A proline, set between a histidine and a glutamate in an exposed loop, marks one edge of the site on this target, a bacterial CRM domain-containing protein. The rest consists mainly of two helices, a short connecting loop and the start of a strand.

Target sequence: MSTDPKHSAGLKGFQRTWLRGRAHPLKQVVQVGQGGVTDQVIEAVNAALLAHELIKVRLMRPDDKRGTANAVALRAGAELCGLVGHTAILYRAHPEKPKIVLPQKKEDATPD

The binder is a nanobody (VHH) of 112 residues, numbered sequentially along its chain rather than by an antibody scheme.

Starting sequence: EVQLVESGGGLVQAGGSLRLSCVASGINFNLYYMAWYRQPPGNERDWVATINGGRTTYADSVKGRFTVSRDNAKNTLYLQMNSLEPEDTATYYCWDLYRLIWGQGTLVTVSS

Here is the predicted structure of the unmutated complex.
């Protein structure tokens, strides 16, 4: 089944929900400390996205957790799939060797 | 080996415009995940913009004034800078997020 051209620049709602479910068992692989969103944080997020495509980022005592999560996503060119407690869920397909196959239809996104 | 070379910097009066180029060298090159950063004299490097496929994101300080584009046939990433202010004075760098390489920088000086 073909892709949905209305969301060629972003994720559909059911895809974002599906990714959040897929992220549930994952460990946090990057932390954003009290220094905030630094170049080093973005470099680590970028490397993790290249390796895994879907990652969890822990926000350590953020003053503005939504703002911090959005900033990380924007700077890394990633989709913010959700913010659960202090954990941001980020998705970015590998540009040449994508591993995660997004559901194309809502019925394809149901968990087993 | 892939190298990034920035050019187009120079001296410009406030209110003016410049277009920066970042030319990639190497075979089978793709500028899919790219970013622009800048380092004002004596300060830390600041994020300017990120391009992920056909989508771009911008720092608040440049939104509406700067535009990123690319020409894959020429292996070139562009930063069009309009309505320049003295605070835009910096060395501008391009960054390939996929290959993890930086360019050498091009200096932009905006006089009042």
């Amino acid at each position: 089944m073909s892709t949905d051209p209305k969301h060629s620049a972003g994720l559909k709602g059911f895809q974002r929900t599906w990714l959040r479910g897929r992220a549930h068992p994952l460990k946090q692989v990057v932390q954003v400390g009290q220094g905030g969103v630094t170049d080093q944080v973005i470099e680590a997020v970028n490397a993790a996205l290249l390796a895994h495509e879907l990652i969890k980022v822990r926000l350590m005592r953020p003053d503005d957790k939504r703002g911090t999560a959005n900033a990380v996503a924007l700077r890394a060119g990633a989709e913010l799939c959700g913010l659960v407690g202090h954990t941001a869920i980020l998705y970015r397909a590998h540009p040449e060797k994508p591993k995660i196959v997004l559901p194309q239809k809502k019925e394809d996104a149901t968990p087993d | 080996e892939v190298q990034l070379v920035e050019s187009g910097g120079g001296l410009v009066q406030a209110g003016g415009s410049l277009r920066l180029s970042c030319v990639a060298s190497g075979i089978n090159f793709n500028l899919y995940y790219m970013a622009w950063y800048r380092q004002p004299p004596g300060n830390e490097r600041d994020w300017v913009a990120t391009i992920n496929g056909g989508r771009t994101t911008y720092a608040d300080s440049v939104k509406g004034r700067f535009t990123v584009s690319r020409d894959n046939a020429k292996n070139t990433l562009y930063l069009q800078m309009n309505s320049l202010e003295p605070e835009d004075t910096a060395t501008y760098y391009c960054w390939d997020l996929y290959r993890l390489i930086w360019g050498q920088g091009t200096l932009v000086t905006v006089s009042s």

Every structure and binding outcome here comes from computation, not experiment. Each step makes one or two replacements in the binder and compares the variant with the parent, the best design so far.

Problem 1. Predict the outcome of p.Tyr98Leu on complex formation with the target.

Solution. Complex formation is predicted to be disfavoured. In the parent, Tyr98 of CDR3 lies against the target's Leu50, His94, Pro95 and Glu96, and hydrogen-bonds to Glu96. The variant has no reliable pose. Leucine offers neither a flat ring to cover the proline nor a polar group, which may explain the loss.

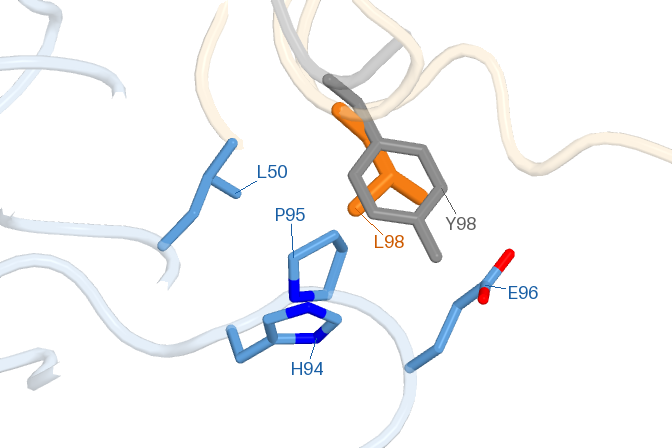
The site of p.Tyr98Leu, with the old side chain in gray, the new one in orange and the target's Leu50, His94, Pro95 and Glu96 in blue. Each close-up shows one of several predicted models, with close polar atoms joined by dashes; some don't hold up in repeat predictions, and the text doesn't count them.

Problem 2. Would the p.Tyr33Trp + p.Tyr98Asn variant outcompete the parent for the target?

Solution. No, it is predicted to lose heavily. Tyr33 of CDR1 rests on the target's Arg92 and Pro95 and hydrogen-bonds to the Ala93 backbone. Tryptophan adds bulk there, while asparagine removes the ring at 98. The variant cannot be placed with confidence, and either replacement could be responsible.

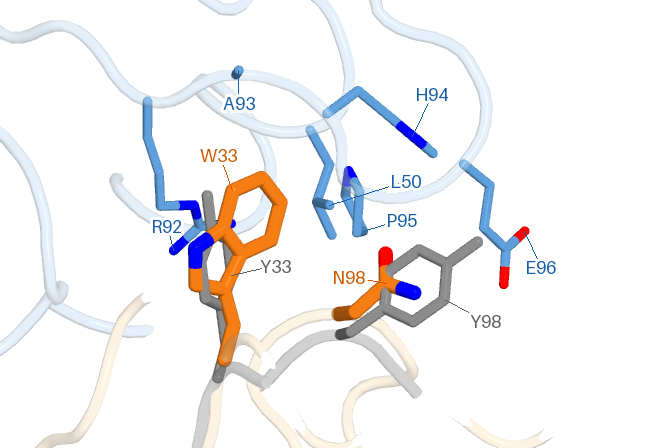
p.Tyr33Trp + p.Tyr98Asn beside the target's Leu50 and the stretch from Arg92 to Glu96.

Problem 3. Assess whether p.Leu97His is likely to gain or lose affinity for the target.

Solution. It is likely to lose a great deal. Leu97 of CDR3 sits against the target's helical Asn46 and hydrogen-bonds to it through its own backbone. With histidine, no dependable pose emerges. Histidine has the same backbone groups, so its rigid, polar ring is presumably the poor fit.

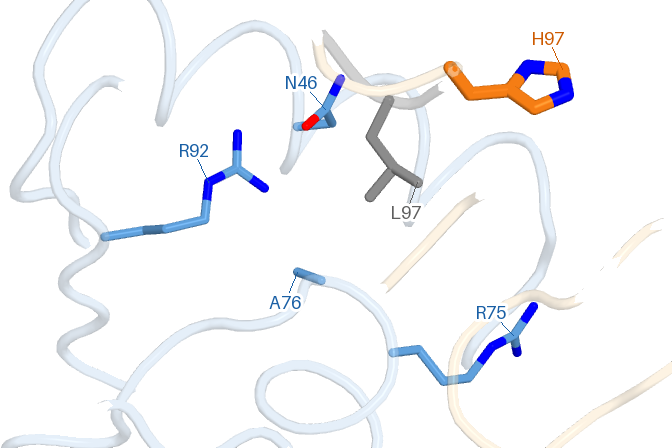
p.Leu97His near the target's Asn46, Arg75, Ala76 and Arg92.

Problem 4. How is p.Tyr33Arg + p.Tyr98Phe predicted to affect complex formation?

Solution. Complex formation is predicted to be strongly disfavoured, and the pose becomes uncertain. Arginine at 33 would bring a positive charge near the target's Arg92, while phenylalanine at 98 lacks the hydroxyl that can bond to the target's Glu96. The two costs cannot be separated.

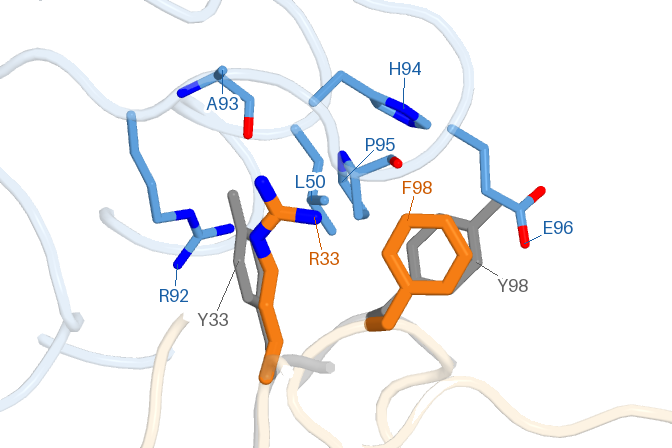
p.Tyr33Arg + p.Tyr98Phe laid onto the parent's pose, with the target's Leu50 and Arg92 to Glu96.

Problem 5. Would p.Gly54Arg + p.Leu97Met outcompete the parent?

Solution. Yes, by a wide predicted margin, and it becomes the parent. Met97 keeps both interactions with the target's Asn46 and also reaches Ala76, perhaps because its chain is longer and more flexible. In CDR2, Gly54 has no stable contact, and Arg54 only grazes the target's Asp4 and Ser8. Elsewhere, the binder's Trp95 gains contact with Asn46, and its Tyr98 leaves Leu50. Neither replacement can be credited alone.

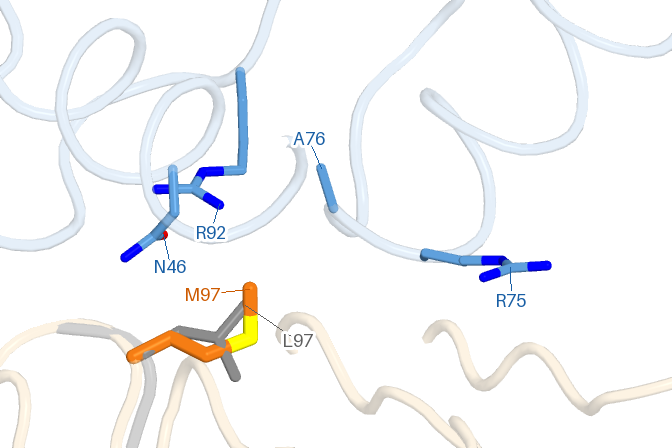
p.Leu97Met among the target's Asn46, Arg75, Ala76 and Arg92.

Problem 6. Is p.Trp95Tyr + p.Met97Glu likely to gain or lose affinity?

Solution. A large loss is likely. Trp95 of CDR3 covers the target's Glu43 and Asn46, with Met97 alongside on Asn46 and Ala76. The variant has no trustworthy pose. Tyrosine offers a smaller surface, and glutamate puts charge where a nonpolar chain fits, so both may contribute.

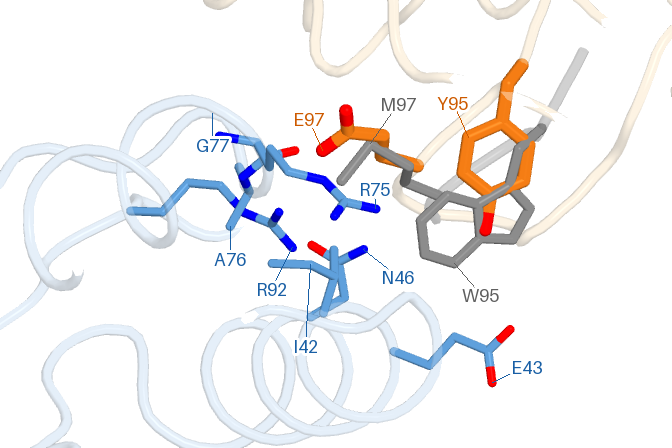
p.Trp95Tyr + p.Met97Glu with target residues including Glu43, Asn46 and Ala76.

Problem 7. Predict the outcome of p.Tyr33Ala + p.Asn52Asp on complex formation.

Solution. It is predicted to be strongly disfavoured. Tyr33 in this parent touches the target's His7 as well as Arg92, Ala93 and Pro95, and alanine removes most of that side chain. Asn52 of CDR2 hydrogen-bonds to the backbone of the target's Gly77, and aspartate exchanges its amide donor for a negative charge. Either change might explain why no convincing pose remains.

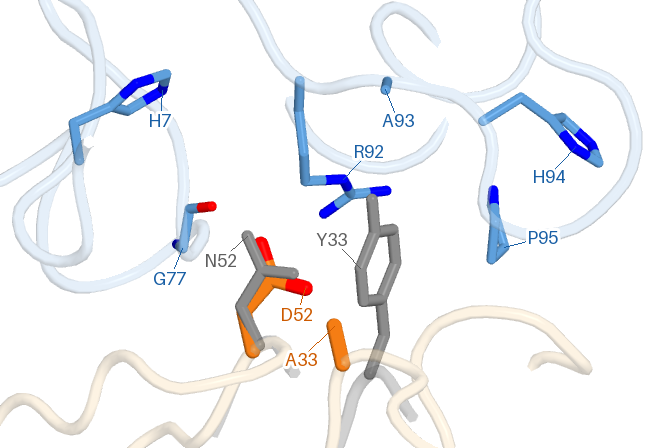
p.Tyr33Ala + p.Asn52Asp near the target's His7, Gly77, Arg92, Ala93 and Pro95.

Problem 8. Would p.Tyr33Phe + p.Asn52Tyr outcompete the parent?

Solution. No, plausibly it would lose. Phe33 keeps only the contact with the target's Pro95. Tyr52 takes over packing on the target's Arg92 and bonding to the Ala93 backbone, but gives up the Gly77 bond. The binder's Tyr32 also loses Pro95. Passing contacts to a neighbour apparently does not cover these losses.

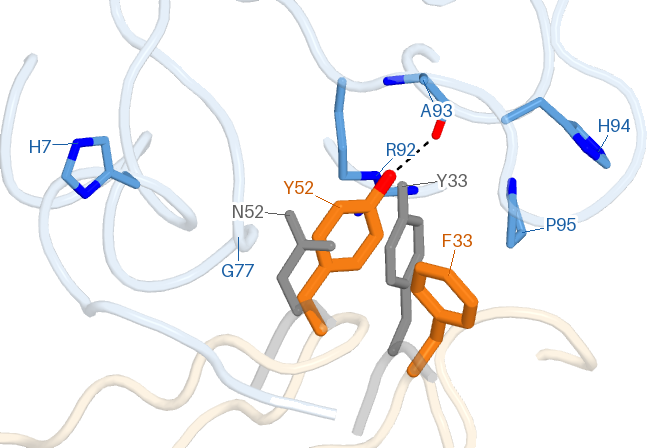
p.Tyr33Phe + p.Asn52Tyr near the target's His7, Gly77, Arg92, Ala93 and Pro95.

Problem 9. Assess whether p.Tyr32Met + p.Tyr98His is likely to gain or lose affinity.

Solution. Likely neither; affinity probably holds, and the parent stays. Met32 of CDR1 keeps the target's Pro95 but loses His7. His98 still lies on the target's Pro95 and Glu96, without the His94 contact or the hydrogen bond. Meanwhile, the binder's Arg99 gains a salt bridge to Glu96, and its Thr50 packs against the target's Arg75. Another polar ring thus seems acceptable at 98, at least in this combination.

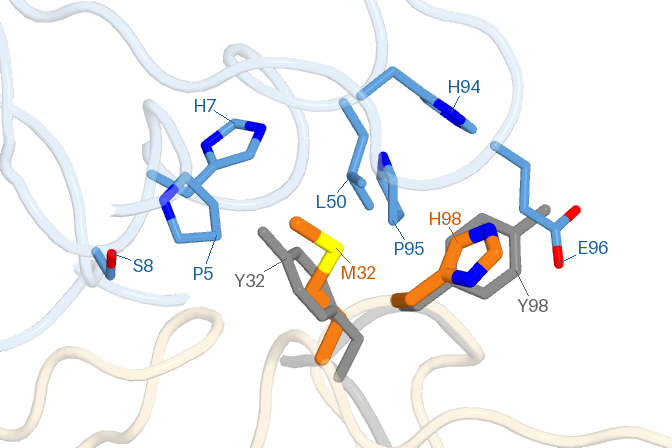
p.Tyr32Met + p.Tyr98His with target residues including His7, His94, Pro95 and Glu96.

Problem 10. How is p.Phe29Ala + p.Tyr32Val predicted to affect complex formation?

Solution. It is predicted to be favoured, and this variant becomes the parent. Position 29 of CDR1 makes no lasting target contact before or after. Val32 keeps the target's Pro95 and drops His7, while the binder's Thr50 gains packing on the target's Arg75. These contacts do little to explain the gain, though smaller side chains might let CDR1 settle differently.

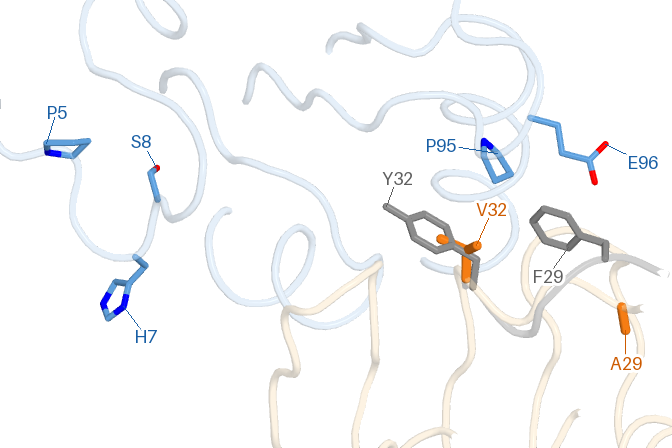
p.Phe29Ala + p.Tyr32Val near the target's Pro5, His7, Ser8, Pro95 and Glu96.

Problem 11. Would p.Asn52Glu + p.Met97Val outcompete the parent?

Solution. No, it is expected to fall far behind, and its pose is unresolved. Glutamate adds length and charge where Asn52 meets the target's Gly77. Valine, short and branched next to the backbone, may not span the target's Asn46 and Ala76 as Met97 does. Their separate effects are unknown.

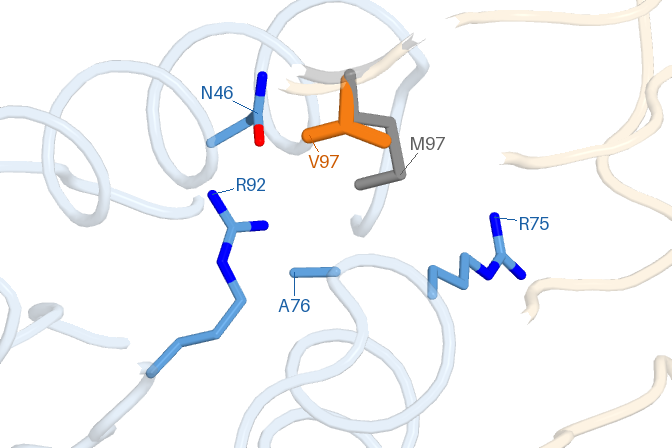
p.Met97Val laid onto the parent's pose, with the target's Asn46, Arg75, Ala76 and Arg92.

Problem 12. In the current parent, is p.Tyr33Arg + p.Tyr98Phe likely to gain or lose affinity?

Solution. A large loss is likely, as in step 4. Both tyrosines hydrogen-bond to the target's loop in the parent, at Ala93 and Glu96, and the variant again lacks a credible pose. The intervening replacements do not rescue this pair, and repulsion from the target's Arg92 remains one possible cause.

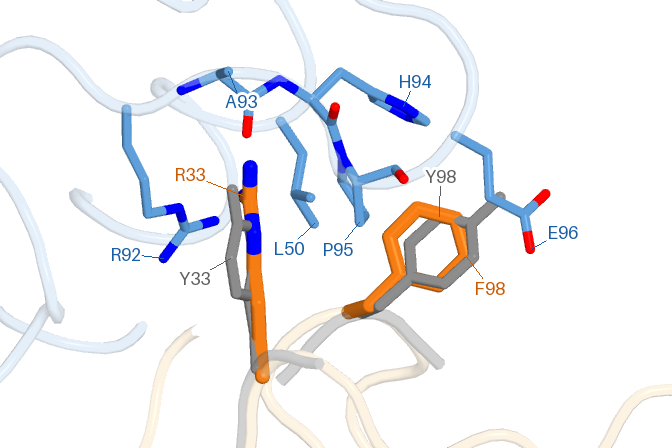
p.Tyr33Arg + p.Tyr98Phe laid onto the parent's pose, beside the target's Leu50 and Arg92 to Glu96.

Problem 13. Predict the outcome of p.Tyr33Leu on complex formation.

Solution. It is predicted to be favoured, giving a new parent. Leu33 keeps contact with the target's Arg92 but gives up Pro95 and the Ala93 hydrogen bond, and the binder's Asn52 stops packing on the target's Gly77. Lost contacts do not explain an improvement. Perhaps a medium-sized nonpolar group fits more easily against the hydrocarbon part of the arginine.

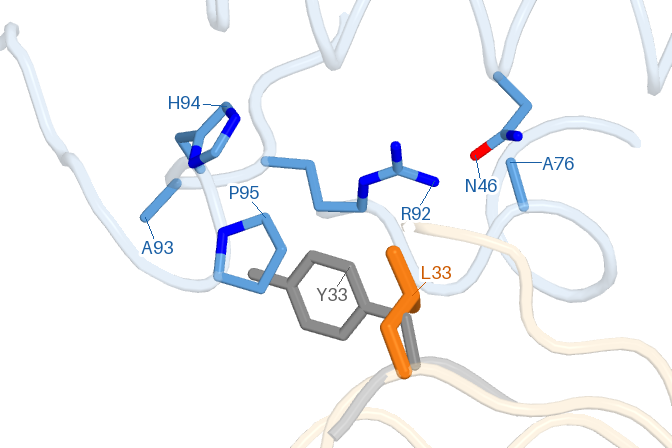
p.Tyr33Leu with target residues including Arg92, Ala93 and Pro95.

Problem 14. Would p.Arg55Val + p.Met97Leu outcompete the parent?

Solution. Plausibly not; they look evenly matched, and the parent stays. Arg55 of CDR2 forms a salt bridge with the target's Glu79 and bonds to the Ala78 backbone, whereas Val55 makes no persistent contact. Leu97 retains both interactions with the target's Asn46 but loses Ala76. Unless the replacements offset each other, these lost contacts seem dispensable here.

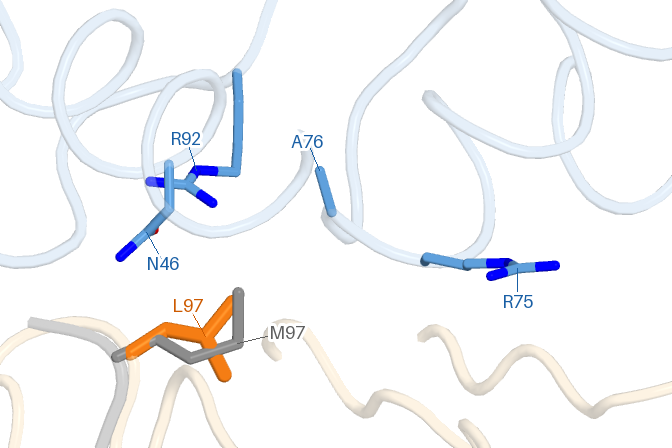
p.Met97Leu near the target's Asn46, Arg75, Ala76 and Arg92.

Problem 15. Assess whether p.Leu33Tyr + p.Met97Leu is likely to gain or lose affinity.

Solution. It is likely to lose affinity. Tyr33 recovers the target's Pro95 and the Ala93 bond, and the binder's Asn52 again packs on Gly77. Leu97 loses the target's Ala76, and the binder's Arg99 loses its salt bridge to Glu96. Steps 13 and 14 point to the tyrosine as the likelier cause, despite its extra contacts.

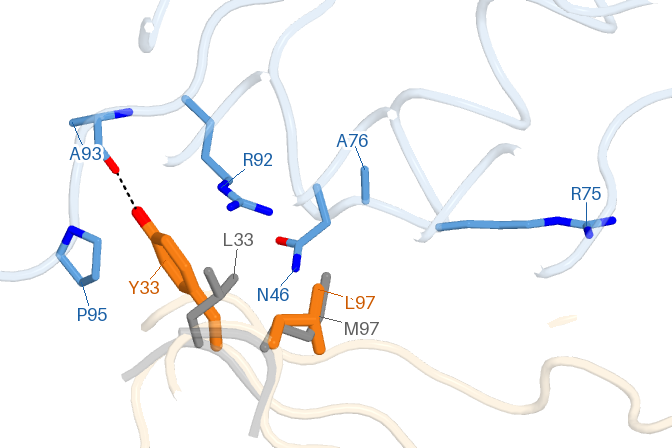
p.Leu33Tyr + p.Met97Leu with target residues including Asn46, Ala76, Arg92, Ala93 and Pro95.

Problem 16. How is p.Arg55Asp + p.Met97Thr predicted to affect complex formation?

Solution. It is predicted to be strongly disfavoured, with no well-defined pose. Aspartate at 55 would face the target's Glu79 with a like charge, which may cost more than simply removing the salt bridge. Threonine at 97 is short, branched and polar, and may cover the target's Asn46 and Ala76 poorly. Either could account for the result.

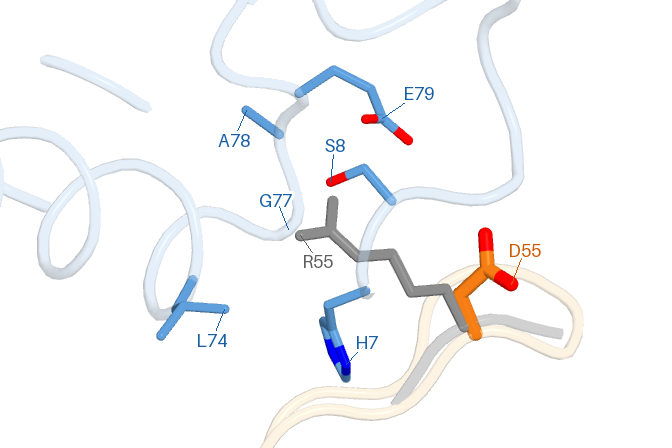
p.Arg55Asp laid onto the parent's pose, with target residues including Leu74, Gly77, Ala78 and Glu79.

The best design overall comes from step 13 and carries p.Phe29Ala + p.Tyr32Val + p.Tyr33Leu + p.Gly54Arg + p.Leu97Met. It is predicted to bind far better than the starting design, and its interface is modelled with confidence.

Final sequence: EVQLVESGGGLVQAGGSLRLSCVASGINANLVLMAWYRQPPGNERDWVATINGRRTTYADSVKGRFTVSRDNAKNTLYLQMNSLEPEDTATYYCWDMYRLIWGQGTLVTVSS

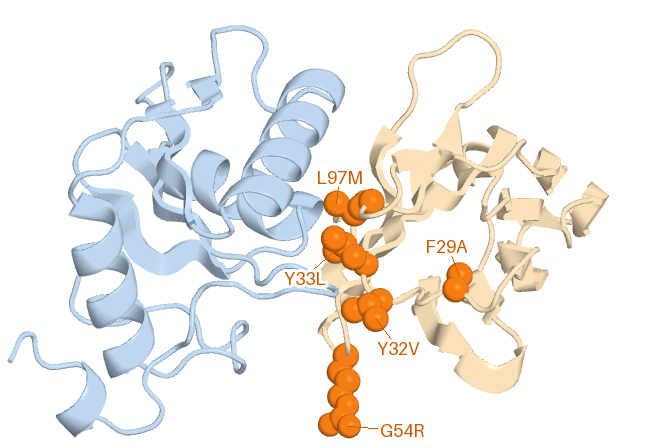
The whole final complex, with the target in pale blue, the binder in pale orange and the side chains that differ from the start as orange spheres.

Against the target's helices, the predictions favour the broad ring of Trp95 over Glu43 and Asn46, and methionine or leucine at binder position 97, whose backbone bonds to Asn46. Histidine at 97 fares badly, as do pairs containing glutamate, valine or threonine there.

Along the target's Leu74 to Glu79, the binder's Thr50, Asn52 and Thr57 supply neutral polar groups that bond to the backbone. Every pair replacing Asn52 is predicted to bind worse. The binder's Arg55 complements Glu79; a pair with valine there holds level, while one with aspartate falls sharply. In the framework, Trp47 covers the target's Leu74 and Arg75, and Arg45 bridges to Asp39 and Glu43, though neither is varied in these steps.

At the target's proline loop, the predictions favour leucine at binder position 33 against Arg92, and a polar ring, tyrosine or perhaps histidine, at 98 over Pro95 and Glu96, with the binder's Arg99 pairing with Glu96. The smaller Ala29 and Val32 are favoured together, as is Arg54 in company with Met97. The predictions argue against leucine at 98 and, less directly, against like charges facing the target's Arg92 or Glu79 and very large or very small side chains at 33.